Substitutions at the interface of a nanobody and an archaeal protein

The target is an archaeal protein containing a polymerase nucleotidyl transferase domain; the sequence used may cover only one domain.

Target sequence: MDNKKKVLRILFENPTYSFHLRELARKGKVHPNSLIKITDELKSEGIVTKNKKKHLIEIKLNLENEKTIFVKKIENLKGVFDSGLLTYLKEKYSPSSITLIGSYSRGEDIEKSDIDIVISSETKKQFDLDRFEKKLKRKIHILIPSKKDITREFFNNLINGVTLYGGIKNEAI

Starting nanobody (VHH): QVQLVESGGALVQPGGSLRLSCAASGFLIRYYGTRWYRQAPGKEREWVAGMLQSPRFTSYEDSVKGRFTISRDDARNTVYLQMNSLKPEDTAVYYCNVDLGEDYWGQGTQVTVSS

Predicted structure:
Amino acid sequence: MDNKKKVLRILFENPTYSFHLRELARKGKVHPNSLIKITDELKSEGIVTKNKKKHLIEIKLNLENEKTIFVKKIENLKGVFDSGLLTYLKEKYSPSSITLIGSYSRGEDIEKSDIDIVISSETKKQFDLDRFEKKLKRKIHILIPSKKDITREFFNNLINGVTLYGGIKNEAI
Amino acid sequence: QVQLVESGGALVQPGGSLRLSCAASGFLIRYYGTRWYRQAPGKEREWVAGMLQSPRFTSYEDSVKGRFTISRDDARNTVYLQMNSLKPEDTAVYYCNVDLGEDYWGQGTQVTVSS
């Protein structure tokens, strides 16, 4: 993973946090000179803001910018794929569909937000997800609705989510 | 051994409130979707409310929206149905339901709304 991607991931894992430059360099294991260049690039792209307070530079995601939210959405989807979570869920559930919903699917998650995943499956059991939660820095909820649980409001959540596998087949009209 | 036990049913006047409980044993209720159903005399059992594994995803039958609230206490392994502004039409035996691969039901609790 290149240094820019490492820095972006730390920022997206902590979307409401303001980092000092040295703090971010240490967490990303990136030389301070490289971090200055990376954060200047991210600022020029509108993804972060940099504020000088006294003798410190603070770096924060620019959540007011649609581009930031879109890039974060893409990185969230990539993170789910790279973690191996999708492969694991396919193996455990033999599902007809897997859909990512909620704030994480839209790049609108914050530190306390959950990753909500809807699985269409006859398997109702829950499985240990600790290793994926550690990788993704979010609690993961597996939702396995019955037909009666699919209200119009919940269906709207499904169609506005991101289908990671299969297709949505519920036609509750 | 899987068991669901409903309680809290009573006779109440129109406009009154009741809180139903469904105590689960033999499994952790937070891992499964939970549902409340009701059956009035001479009628089919009908769905009333549901909660997915995440308690922020709840759903309600149209006639009870705004009056009934499903909730869960994970420490007590119990699901609740808070029923407010009760009407005679709410008179029924209330059942909780969990799907563990097959459906499990409690024995039901009687709610009677009558002046």

The target site combines hydrophobic residues (Ile101, Leu143, Phe154) with acids (Asp116, Asp149) and lysines (Lys124, Lys148). Numbering is sequential along each chain, with no antibody scheme applied. All structures and effects on binding are computed rather than measured. Each variant alters the best binder so far, called the current lead.

1. Arg35→Tyr/Arg56→Lys alters the starting design, where Arg35 in CDR1 hydrogen-bonds to target Ser146 and pairs with Asp149, while Arg56 in CDR2 pairs with target Asp116. This yields a binder predicted to grip the target more firmly, and it becomes the current lead. Tyr35 packs against target Lys148 and Asp149 and hydrogen-bonds to the latter, Lys56 keeps the salt bridge, and binder Asn97 gains a hydrogen bond to target Lys148. The ring's packing may help, though neither substitution is tested alone.

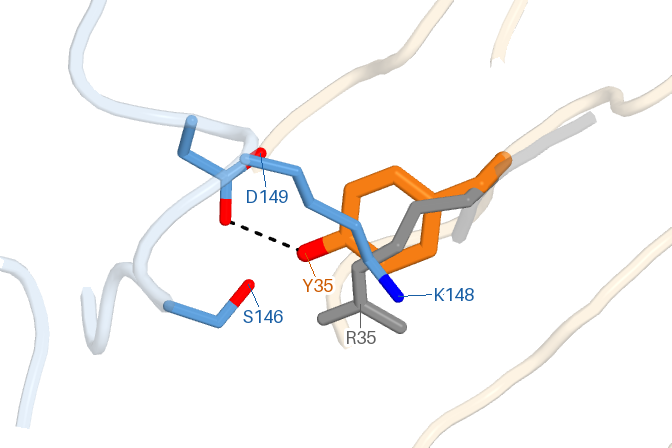
Arg35→Tyr beside target Ser146, Lys148 and Asp149, with the old side chain gray, the new one orange and target residues blue. The close-ups each come from a single predicted structure, whose polar contacts are dashed; a bond that most other predictions lack is treated as absent in the text.

2. Tyr35→Asn/Phe57→Ile/Asn97→Met/Gly101→Gln replaces two partners of target Lys148, a CDR3 glycine grazing target Lys124, and the CDR2 phenylalanine resting on target Ile101, Asp116, Leu143 and Phe154. Benchmarked against the current lead, the variant ranks far lower for predicted binding. No reliable pose emerges; losing two aromatic rings is a plausible cause.

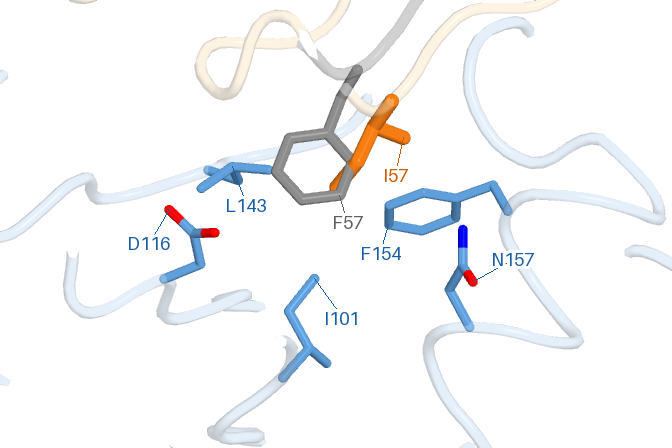
Phe57→Ile with target Ile101, Leu143 and Phe154.

3. Tyr35→Asp/Lys56→Glu/Phe57→Leu/Leu100→Ile changes the partners of target Asp149, Asp116 and the hydrophobic patch, plus a CDR3 leucine brushing target Lys124. Affinity is estimated to be far lower than the current lead's. The binder cannot be placed with confidence, perhaps because two new carboxylates would face target aspartates.

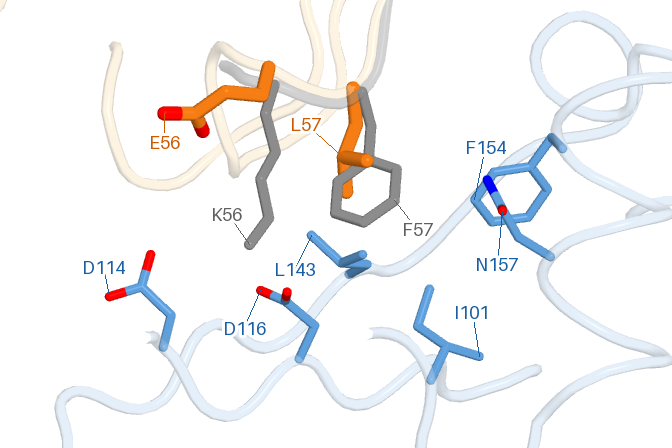
Phe57→Leu and Lys56→Glu, laid onto the lead's pose, near target Asp116, Leu143 and Phe154.

4. Tyr32→Asn/Leu52→Phe/Phe57→Tyr alters the ring on the hydrophobic patch, a CDR1 tyrosine against target Lys124, and a CDR2 leucine against target Pro145, Asp149 and Phe154. Assessed against the target, the variant shows a large predicted loss in affinity. Its pose is uncertain, but the larger side chains at 52 and 57 may crowd each other around target Phe154.

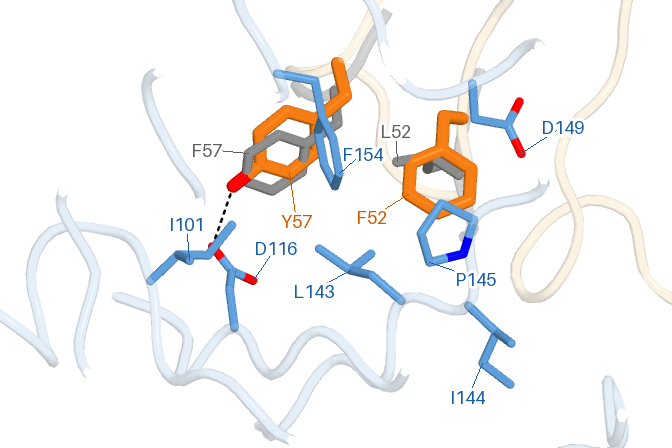
Phe57→Tyr and Leu52→Phe with target Leu143, Pro145 and Phe154.

5. Tyr32→Arg/Tyr35→Glu/Phe57→Gln/Asp99→Tyr replaces the rings lying on target Lys124, Asp149 and Phe154, and a CDR3 aspartate just reaching Lys124. What it produces is much weaker predicted binding. No dependable pose is found; plausibly, polar side chains cannot replace so much aromatic packing.

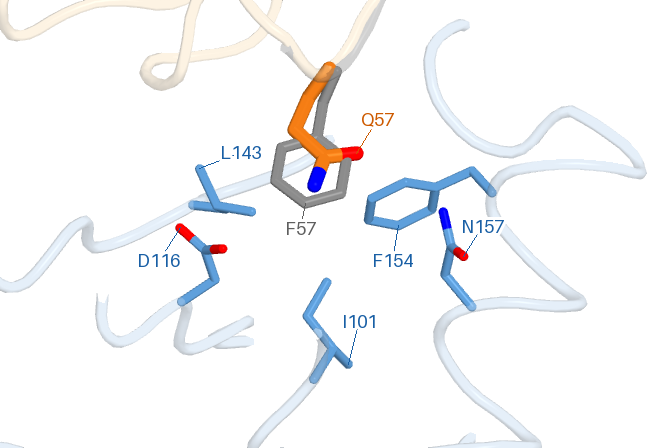
Phe57→Gln, laid onto the lead's pose, near target Ile101, Leu143 and Phe154.

6. Tyr35→Glu changes only the residue packed against target Lys148 and Asp149. Computed binding is far down versus the current lead, with no reliable pose. This substitution alone therefore suffices to disrupt the modelled interface, probably because glutamate gives up the ring and its hydrogen-bond donor while repelling Asp149.

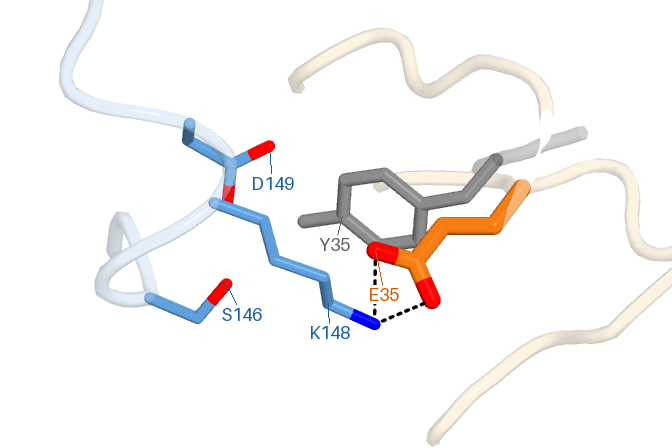
Tyr35→Glu with target Ser146, Lys148 and Asp149.

7. Tyr35→Trp/Gln53→Arg/Ser54→Asp/Asp99→Glu revisits the neighbors of target Asp149 and Lys124 and alters CDR2, where Gln53 contacts target Leu143 and the Ile144 backbone, and Ser54 meets target His141. This yields a binder expected to grip far less firmly than the current lead. Its placement is unresolved, so poor fit of the bulkier tryptophan or arginine is only a possibility.

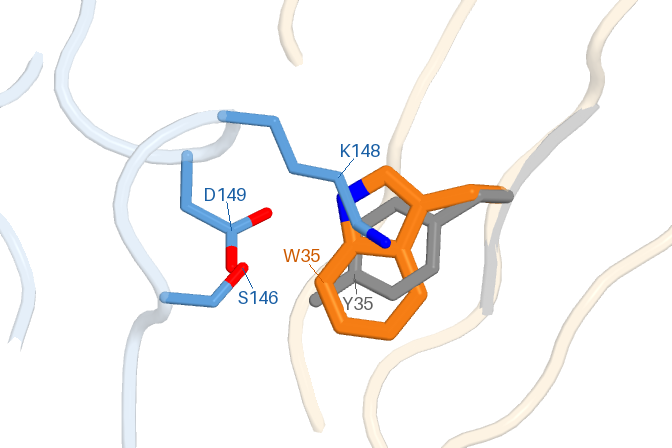
Tyr35→Trp, laid onto the lead's pose, near target Lys148 and Asp149.

8. Gly101→Asp adds a side chain where the binder skims target Lys124. Benchmarked against the current lead, the variant ranks about equally for predicted binding and is not kept. Asp101 finds no steady partner, and binder Asn97 loses its hydrogen bond to target Lys148, suggesting that this bond matters little.

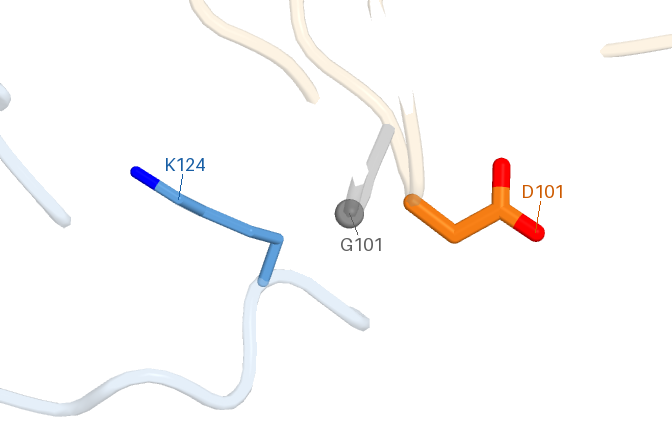
Gly101→Asp with target Lys124.

9. Tyr31→Asn/Ser54→Arg/Ser59→Asp/Asp99→Gly replaces residues touching target Gln126, His141, Thr151 and, faintly, Lys124, respectively. Affinity is estimated to be lower than the current lead's. The binder adopts a different pose, with Asp59 forming a salt bridge to target Lys54 and Arg54 near the like-charged target Arg26. These contacts apparently do not make up for the original arrangement.

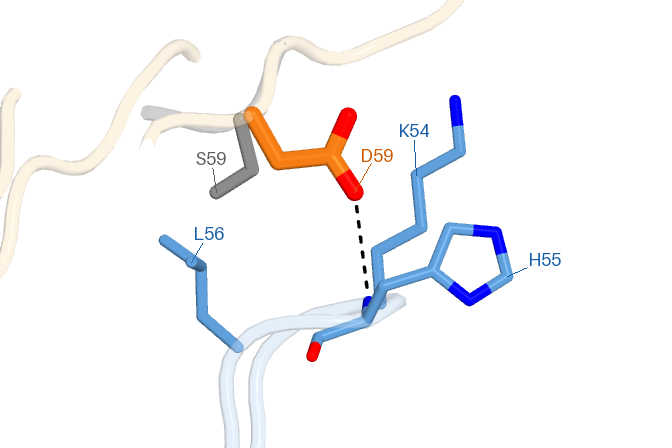
Ser59→Asp, with the old binder laid onto the new pose, near target Lys54, His55 and Leu56.

10. Tyr35→Arg/Ser54→Asn/Lys56→Arg/Asp99→Glu restores the starting arginines opposite target Asp149 and Asp116 and changes the neighbors of target His141 and Lys124. The variant shows a large computed loss in affinity. Arg35 regains its salt bridge but sits near target Lys148, Arg56 has no steady contact, and Gln53 loses its backbone hydrogen bond. Repulsion and lost contacts seem to outweigh new hydrogen bonds from binder Asn54 and Glu99.

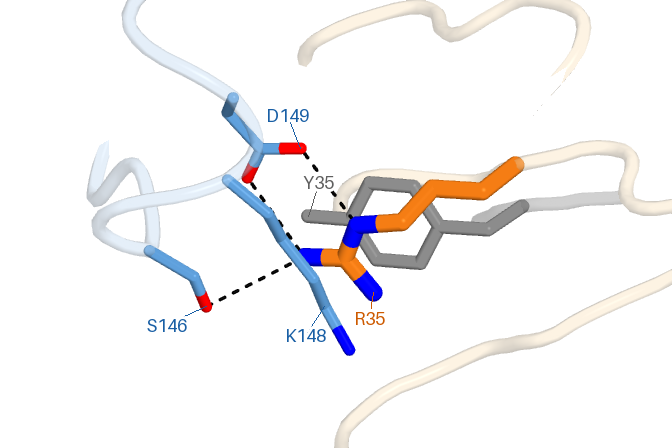
Tyr35→Arg with target Ser146, Lys148 and Asp149.

11. Tyr31→Arg/Gly33→Ala/Asp99→Glu/Gly101→Asp alters a ring against target Gln126, a glycine without steady contact, and two residues grazing target Lys124. What it produces is tighter predicted binding, making it the current lead. Glu99 forms a salt bridge with target Lys148, while Arg31 only brushes Gln126, and Ala33 and Asp101 lack steady partners. Binder Phe57 trades target Asp116 for Asn157, and Tyr32 shifts to target Gln126. Glutamate's longer reach may help, but its contribution is not isolated.

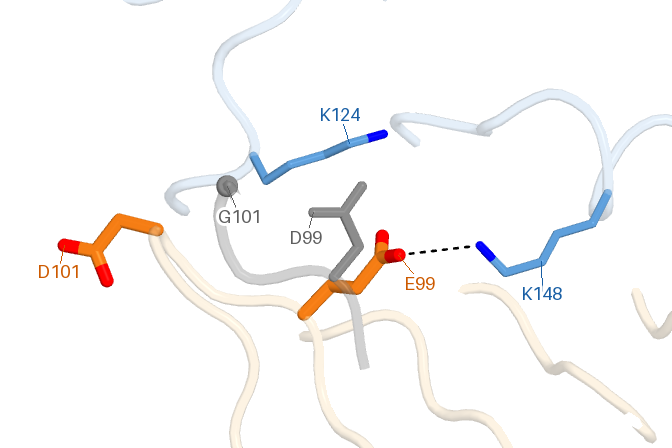
Asp99→Glu and Gly101→Asp with target Lys124 and Lys148.

12. Arg30→Asn/Tyr35→Pro/Leu52→Val/Leu100→Arg replaces an arginine near target Lys139, both residues packed against target Asp149, and the leucine by target Lys124. Predicted binding is sharply down versus the current lead. No trustworthy pose results; proline and valine probably sacrifice packing, and proline may also distort the backbone.

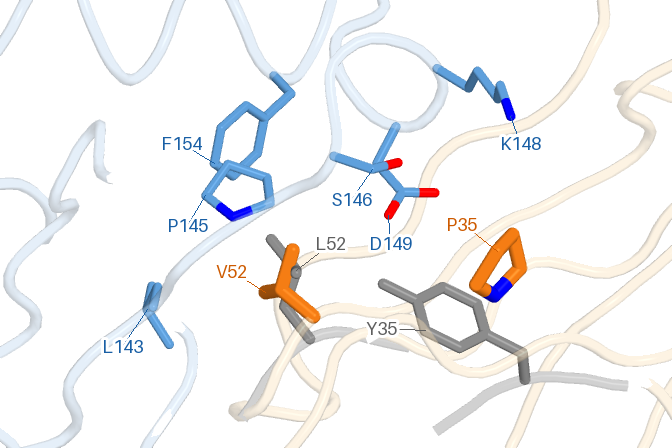
Leu52→Val and Tyr35→Pro with target Pro145, Lys148, Asp149 and Phe154.

13. Ser59→Asn changes a CDR2 residue now hydrogen-bonded to the backbone of target Lys148. This yields a binder predicted to grip about as firmly as the current lead, which stays. Asn59 keeps the bond and adds contact with target Thr151, so either small polar residue appears adequate.

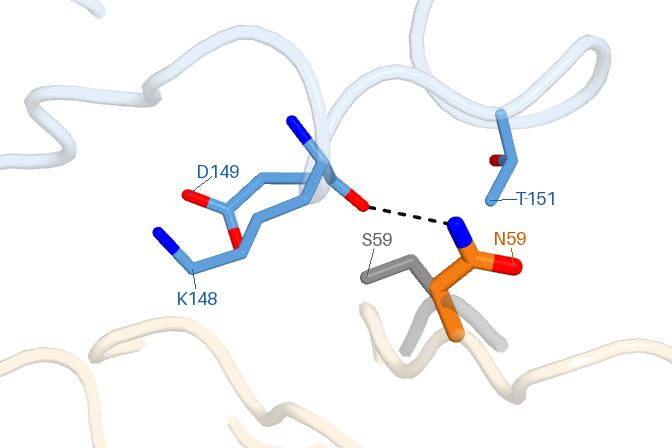
Ser59→Asn with target Lys148 and Thr151.

14. Leu100→Asp puts an acid where leucine lightly touches target Lys124. Benchmarked against the current lead, the variant ranks higher for predicted binding and replaces it. Asp100 only grazes target Lys124 and Lys125, but binder Asp101 now engages target Thr123, Lys125 and the Lys124 backbone. Added negative charge probably draws CDR3 toward this basic loop.

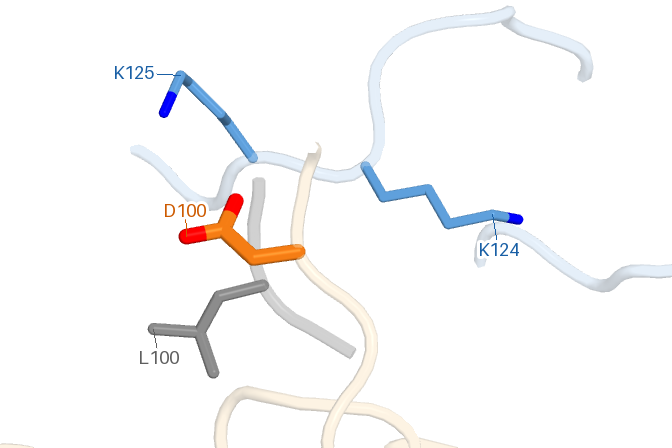
Leu100→Asp with target Lys124 and Lys125.

15. Phe57→Val shrinks the side chain covering target Ile101, Leu143, Phe154 and Asn157. Affinity is estimated to be far lower than the current lead's. Valine reaches only Phe154, and CDR3 loses contacts with target Thr123 and Lys124. Hydrophobicity alone seems insufficient without the size and shape to span the patch.

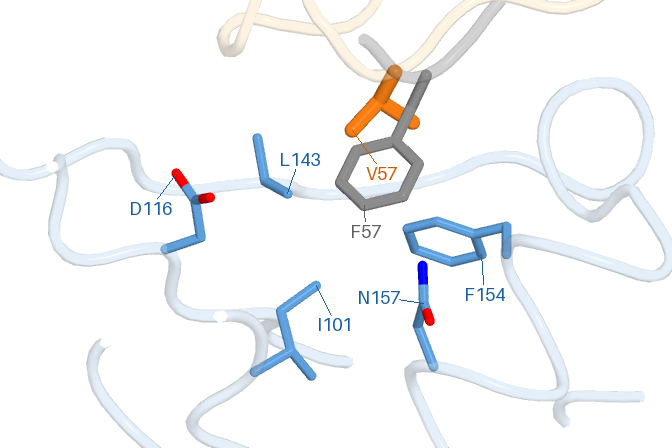
Phe57→Val with target Ile101, Leu143, Phe154 and Asn157.

16. Tyr32→Gln/Ser54→His/Pro55→Gly replaces a tyrosine now skimming target Gln126, a serine against target His141 and Leu143, and a proline without steady contact. The variant shows a predicted gain in affinity and becomes the current lead. His54 rests on target His141, Gln32 grazes target Lys124, and Gln53 recovers its bond to the target Ile144 backbone. Glu99 gains a hydrogen bond to target Ser146, though CDR3 loses contacts with Thr123 and Lys124. Glycine may let CDR2 settle, but the three effects cannot be separated.

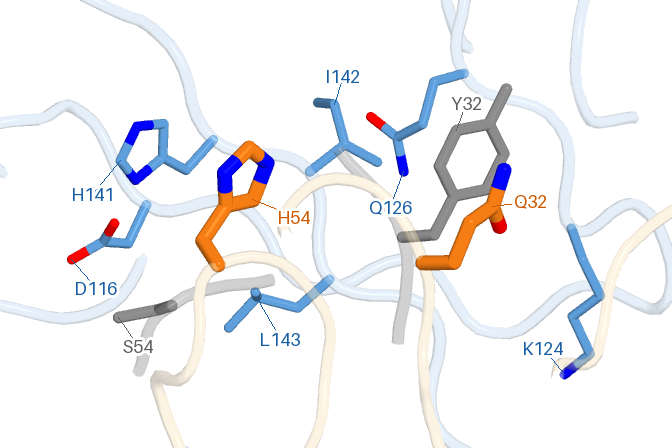
Ser54→His and Tyr32→Gln with target Lys124, Gln126, His141 and Leu143.

Variant 16 is the best overall, carrying the substitutions of variants 1, 11 and 14 along with its own. Its interface is confidently modelled, and its predicted binding is far better than the starting design's.

Final sequence: QVQLVESGGALVQPGGSLRLSCAASGFLIRRQATYWYRQAPGKEREWVAGMLQHGKFTSYEDSVKGRFTISRDDARNTVYLQMNSLKPEDTAVYYCNVEDDEDYWGQGTQVTVSS

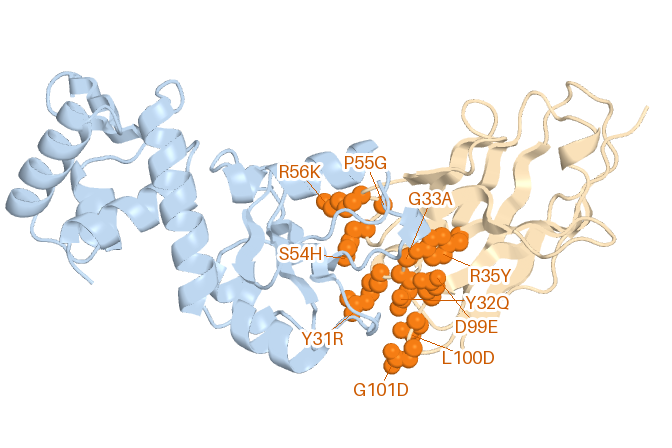
The final complex, with the target pale blue, the binder pale orange and side chains that differ from the start as orange spheres.

The predictions favor a binder with phenylalanine at 57, spanning the target's hydrophobic patch, and tyrosine at 35, packing against target Lys148 and hydrogen-bonding to Asp149. Single substitutions support the importance of both. Less directly supported are leucine at 52 against target Phe154, glutamine at 53 bonding to the target backbone, histidine at 54 against target His141, and lysine at 56 pairing with target Asp114 and Asp116. Binder position 59 accepts serine or asparagine, and acidic residues in CDR3, most clearly Asp100, suit the nearby target lysines. The predictions disfavor an acid at 35, a small side chain at 57, and replacing several of the central packing residues at once.